Substitutions in a minibinder against a phage N-6-adenine-methyltransferase

A phenylalanine on one strand of this phage N-6-adenine-methyltransferase sits at the heart of the site, where several side chains of the binder converge. All structures and outcomes here are computed, and no affinity has been measured.

Target sequence: MTHSPNPTQSTPVSAKKAGFTHETAKGATDEWYTPRHIFEALAIERFAMDVCSPGAEKTHVPADVHLTIVEDGLTTPWAGTVWMNPPYSDIAPWMRKLADHGDGIALVFARPDTKWFQAALKQATVACFINGRISFIKGSTGKPAGSPGAGSVLLAYGKAAADAVLHSELGICVTPILAS

Starting binder, 93 residues: MSLDLRLPDADDEEEADEAYQELLRELVELFSEEGRQIEELVVTIRDEDGREAPRLGILPLMHGSPDDPESIEILEEITDLLLNLAREFIRRH

The predicted pose of the binder on its target:
Amino acid sequence: MTHSPNPTQSTPVSAKKAGFTHETAKGATDEWYTPRHIFEALAIERFAMDVCSPGAEKTHVPADVHLTIVEDGLTTPWAGTVWMNPPYSDIAPWMRKLADHGDGIALVFARPDTKWFQAALKQATVACFINGRISFIKGSTGKPAGSPGAGSVLLAYGKAAADAVLHSELGICVTPILAS
Amino acid sequence: MSLDLRLPDADDEEEADEAYQELLRELVELFSEEGRQIEELVVTIRDEDGREAPRLGILPLMHGSPDDPESIEILEEITDLLLNLAREFIRRH
Repeated sequence: MTHSPNPTQSTPVSAKKAGFTHETAKGATDEWYTPRHIFEALAIERFAMDVCSPGAEKTHVPADVHLTIVEDGLTTPWAGTVWMNPPYSDIAPWMRKLADHGDGIALVFARPDTKWFQAALKQATVACFINGRISFIKGSTGKPAGSPGAGSVLLAYGKAAADAVLHSELGICVTPILAS
Repeated sequence: MSLDLRLPDADDEEEADEAYQELLRELVELFSEEGRQIEELVVTIRDEDGREAPRLGILPLMHGSPDDPESIEILEEITDLLLNLAREFIRRH
């Protein structure tokens, strides 16, 4: 079976940053590779799962299990502390699943004016607004992405993930406190 | 340390912009002093009925100078976040 499903062909960056890399190779996701220094600063030796992985041989995420587009991380059960760099084409279900799972770290662009970001933040244990701009590598093309139009945020769910983010010194951390 | 801010009516865009500039200025000032030790800054925003909008605890930067342009951009994003959370809270009334 050769046909790609539609949902992953448009990227969330494309909706905001000129909509590129909507094309997919069979079985491929157009994901952005997180640079190694992020994981070194977090000092998590190993995540249980990378739930939006381009594949173990392509990513720097130290994870026991890599869920690619073939496994479909939205429908596969998660276990342990997870890493998530989610697709933007329909990001809200991913952020809801991470919050419900309650043990993991997502890397997203700051979108404080969007409902999905505000909802994800309200459920987070800690958020870290990363100092400086992250230069990501596009997985589908191998080319560096352009300079991103927004900063990057680590959203941590659960104590272990939050402690890692707090001690990373990657940026300014905020602790959401829900109002009644 | 905590800051208590009172948001104007949800439809008063001019007062909301003034609250943005005041909050940003205070955040920039607090984080621009080298050597200042802030363990946590809690920002509380209240509506006119005394209901509290979402609050954020802000921890100091552990990298870079508080005055560098990248730190200022982060504070701008946090300020925008605080006000968007408050506007959403008010809009639900």

The binder's third strand pairs with the target's backbone at C173, T175 and I177. Its second helix crosses target F129 and I172 and continues over P112, F117 and L121. Substitutions always refer to the binder.

Round 1 makes R55Q, I74Q and F89R, and the model suggests that affinity ends up lower than before. Strand residue R55 had a backbone hydrogen bond to target I177, helix residue I74 lay against target F129, I130, N131 and I172, and F89 had no regular partner. The variant cannot be placed reliably, so the cause is unclear. The starting design stays.

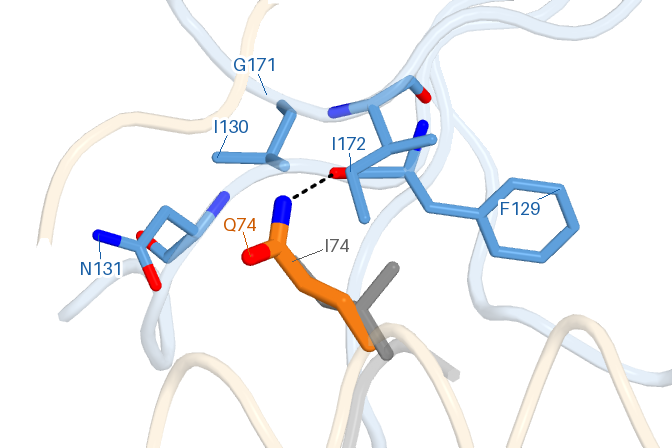
I74Q beside target F129, I130, N131 and I172, with the old side chain gray, the new one orange and target residues blue. Only one of the repeated predictions is pictured each time, with dashes for its possible hydrogen bonds; the description keeps to bonds found in a majority of the models.

Round 2 evaluates R55Q alone, and the predicted effect on binding is unfavorable. Again no dependable binding mode emerges, and the substitution is dropped. Glutamine could make the same backbone bond to target I177, so the contacts do not explain the loss.

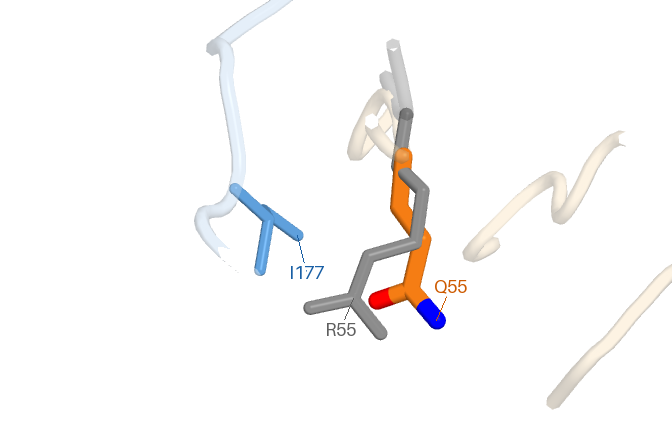
R55Q beside target I177.

Round 3 combines P54V, L61D and S71A, and predicted affinity increases greatly. Loop residue L61 rested on target I172, whereas D61 only grazes it and N131. Helix residue A71 brushes the same pair, and strand position 54 has no consistent contact before or after. The gain may lie in the binder's own conformation, since valine suits strands and alanine suits helices, but the contributions cannot be separated. This becomes the best design so far.

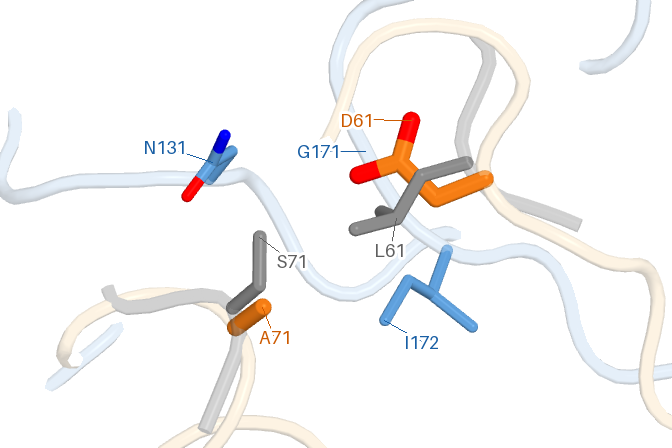
L61D and S71A near target N131, G171 and I172.

Round 4 introduces R55E, L56E and L75I, which are expected to impair binding severely. Strand residues R55 and L56 covered target I177, V174 and P176, and helix residue L75 met target I172. Acidic groups would plausibly fit this nonpolar surface poorly, though no reliable complex is available to show it. None is kept.

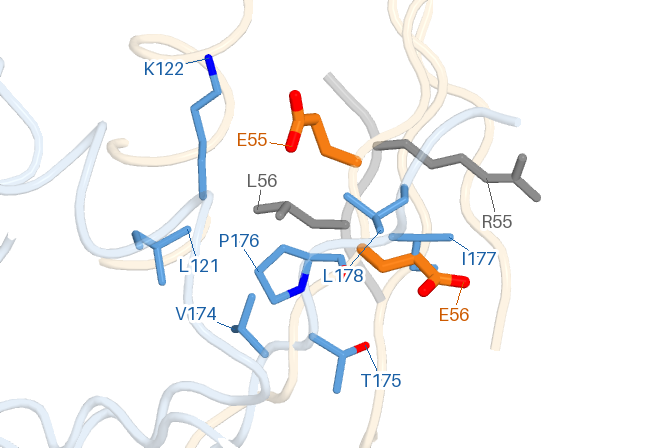
L56E and R55E overlaid on the earlier design's pose, near target V174, P176 and I177.

In round 5, the expected effect of E40Y with E70N is much weaker binding. On the second strand, Y40 keeps the hydrogen bond to target T175 and adds contact with I177, but helix position 70 lets go of target G132. The binder shifts, separating its I74 and I78 from target F129 and its H63 from target E169. Those losses seem to outweigh the new contact, and both substitutions are discarded.

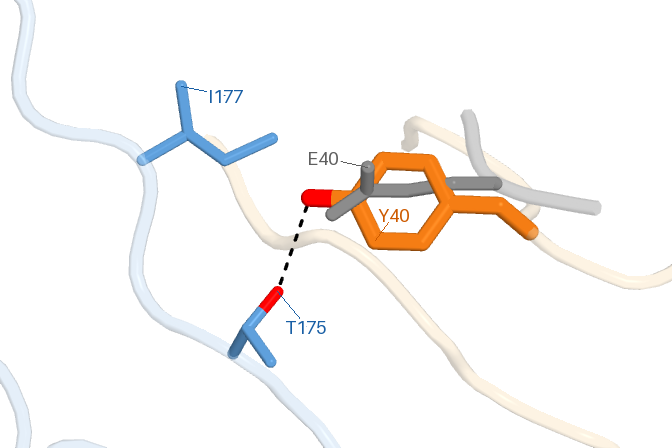
E40Y beside target T175 and I177.

Round 6 tests L56F, and the model suggests that it leaves affinity far lower. The leucine fitted against target V174 and P176, and with phenylalanine no convincing complex forms. Both side chains are hydrophobic, so shape probably matters here, with a rigid ring perhaps obstructing the strand pairing. Leucine stays.

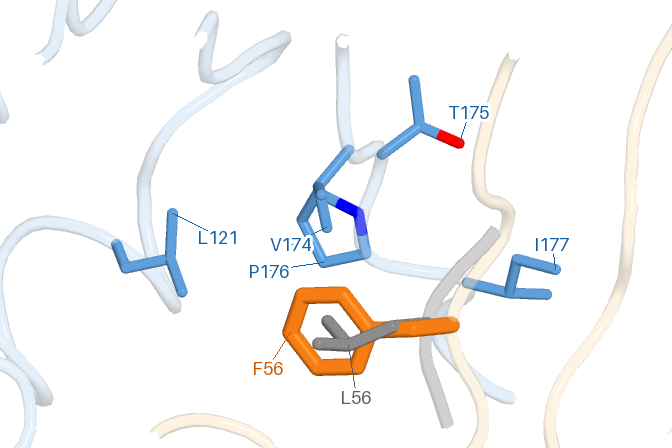
L56F near target L121, V174 and P176.

Round 7 evaluates L56E with E70A, and the prediction for binding is strongly unfavorable. The pair puts a charge where leucine met target V174 and P176 and shortens the side chain that reached target G132. Either could contribute, and the variant's position on the target is uncertain. Neither is retained.

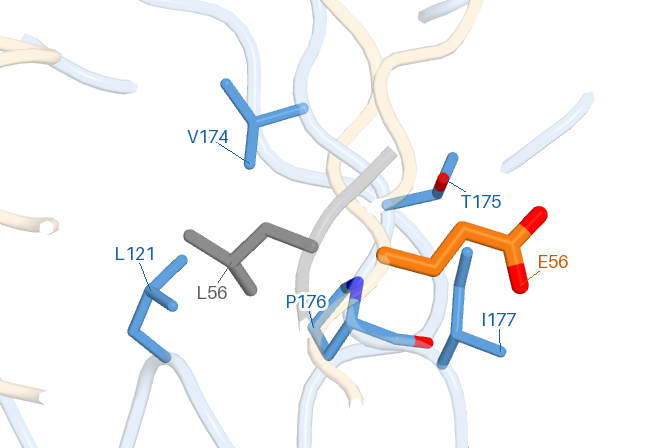
L56E overlaid on the earlier design's pose, near target V174 and P176.

With E77V and L81F in round 8, computed affinity decreases sharply. In the helix, V77 keeps target F129 and adds P112. F81 still meets target P112, F117 and L121 but trades F129 for Q118. Binder I78 also loses target I172, and binder N84 loses target P112 and D113. The larger ring may unseat the helix, although the valine could share responsibility. The pair is set aside.

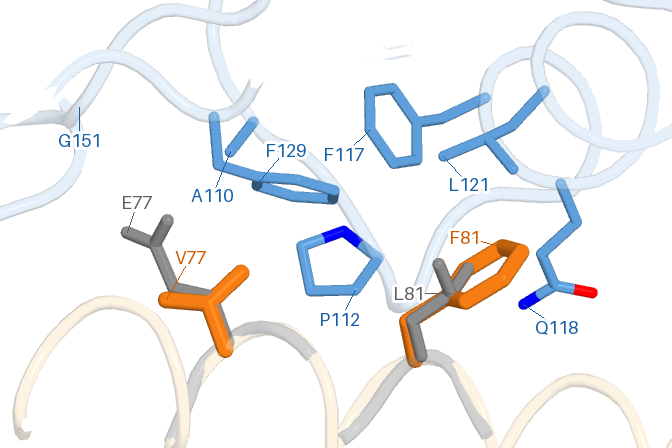
L81F and E77V among target P112, F117, Q118, L121 and F129.

Round 9 brings L59I, H63K and E70D, which the model expects to improve binding. Strand residue I59 preserves both the backbone bond and the packing with target C173, and D70 remains against target G132. In the loop, the hydrogen bond from H63 to target E169 gives way to a salt bridge from K63. That charge pairing is a plausible source of the gain, though it is not tested separately. All three carry forward.

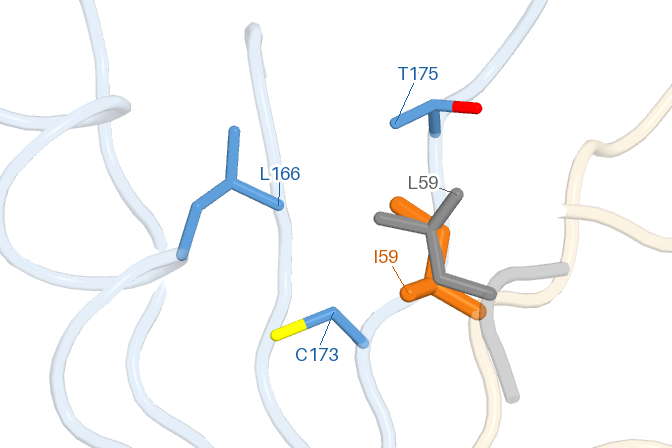
L59I near target L166, C173 and T175.

In round 10, the likely computed effect of R55V, L56F and I59V is that binding gets much weaker. All three alter the strand that runs along target C173 to I177, and the binder no longer settles into a clear position. L56F was damaging alone, so little can be inferred about the valines. The round 9 design stands.

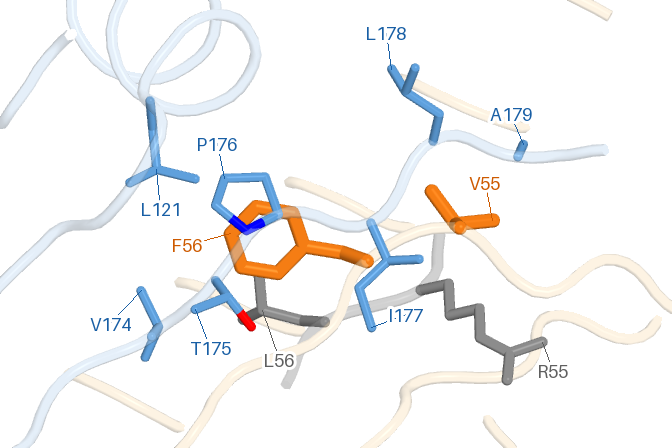
L56F and R55V overlaid on the earlier design's pose, near target V174, P176 and I177.

Round 11 makes D70E, D80L and L81A in the helix, and the model puts affinity far below its previous level. L81 filled the space among target P112, F117, L121 and F129, which alanine scarcely reaches. L80 keeps target P112, E70 only skims target G132 and R133, and binder N84 moves from target P112 and D113 to Q118. Lost hydrophobic packing at 81 is a reasonable, unproven explanation. None is adopted.

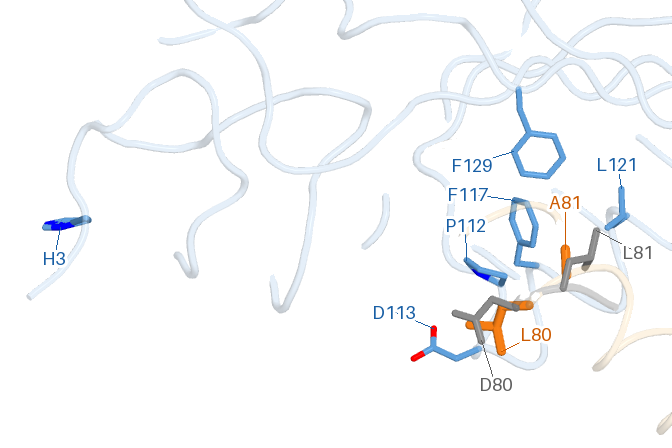
L81A and D80L near target P112, F117, L121 and F129.

Round 12 assesses A16W, L56R and I59F, and the computed verdict on binding is very unfavorable. A16, in the first helix, had no lasting target contact. The other two put a long charged chain and a ring where aliphatic residues met target V174, P176 and C173. They may disrupt the strand pairing, but the complex is too uncertain to tell. The variant is dropped.

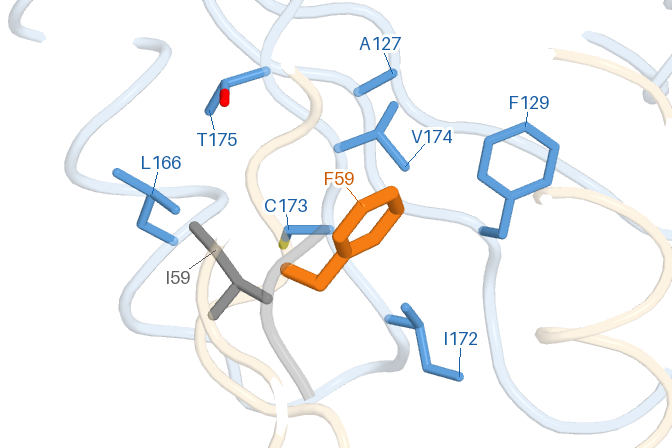
I59F overlaid on the earlier design's pose, near target L166, C173 and V174.

As a result of A16V, E52V and L56W in round 13, predicted affinity falls steeply. Position 16 made no stable contact, and loop residue E52 only brushed target A179 and S180. No trustworthy complex results, and suspicion falls on tryptophan, which is bulkier still than the phenylalanine tried against target V174 and P176. Nothing carries forward.

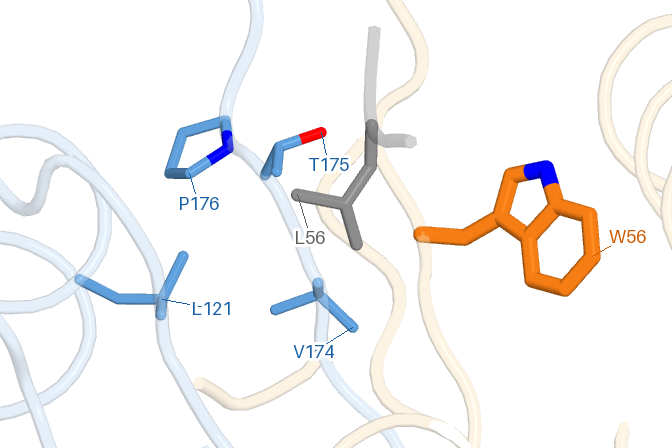
L56W overlaid on the earlier design's pose, near target L121, V174 and P176.

Round 14 tries G64R, which probably improves binding, according to the model. The loop glycine had no consistent contact, while arginine reaches target N131. A long side chain with hydrogen bond donors suits this polar edge, and the added contact likely accounts for the gain. This is now the best design so far.

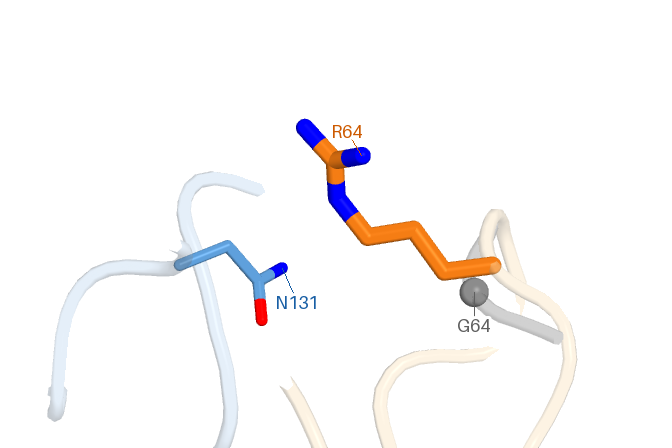
G64R beside target N131.

In round 15, L56Q with D80N is predicted to make binding much weaker. Amides replace the leucine on target V174 and P176 and the helix aspartate on target P112, and no reliable placement remains. D80N is not tested alone, but the result fits a need for both leucine's shape and its nonpolar character at 56. Both are left out.

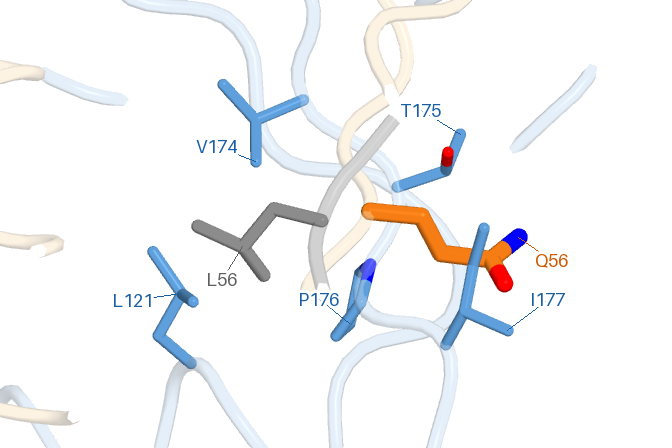
L56Q overlaid on the earlier design's pose, near target V174 and P176.

Round 16 returns to R55Q and I74Q, and the model suggests that affinity is now higher than before. Q55 keeps its backbone bond and packing with target I177 and adds L178. Q74 gives up target I172, retains F129 and N131, and hydrogen bonds to the backbone of I130, which an isoleucine side chain cannot do. Binder D61 and I78 now cover target I172. Both substitutions are kept, and neither can be credited alone. They appeared with F89R in round 1, and R55Q by itself fared worse in round 2, so their value seems to depend on the surrounding sequence.

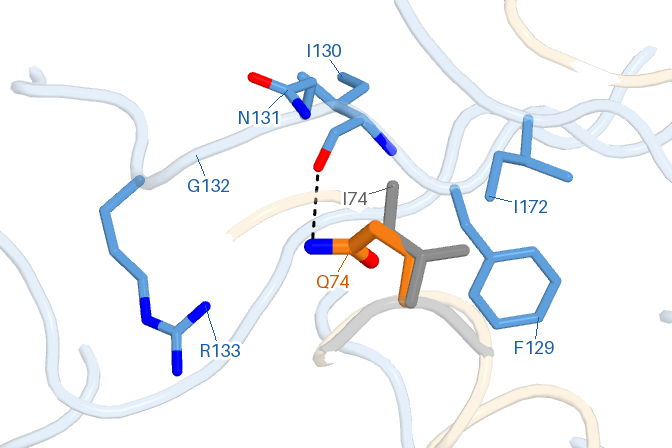
I74Q among target F129, I130, N131 and I172.

The round 16 design is the best overall, with a confidently modelled interface and far better predicted binding than the start. It carries P54V, R55Q, L59I, L61D, H63K, G64R, E70D, S71A and I74Q.

Final binder: MSLDLRLPDADDEEEADEAYQELLRELVELFSEEGRQIEELVVTIRDEDGREAVQLGIIPDMKRSPDDPDAIEQLEEITDLLLNLAREFIRRH

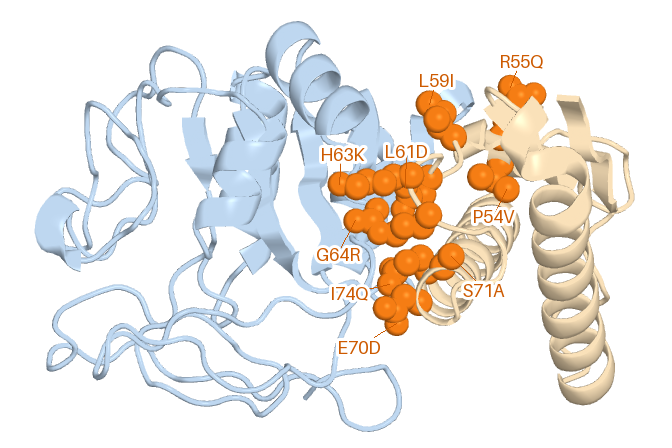
The whole final complex, with the target pale blue, the binder pale orange and side chains that differ from the start as orange spheres.

The predictions favor a binder strand whose positions 55, 57 and 59 bond to the backbone of target I177, T175 and C173, with leucine at 56 against target V174 and P176 and isoleucine or leucine at 59. Along the helix, they favor aliphatic side chains at 75, 78 and 81 over the hydrophobic patch around target F129 and I172.

At the polar rim, the favored binder has lysine at 63 near target E169, arginine at 64 on target N131 and aspartate at 70 beside target G132. Glutamines at 55 and 74 are favored as a pair once the other retained substitutions are present. The predictions argue most consistently against aromatic, charged or polar replacements for L56. They also discourage enlarging or shrinking L81 and loosening the helix from target F129, although that evidence comes from combined substitutions.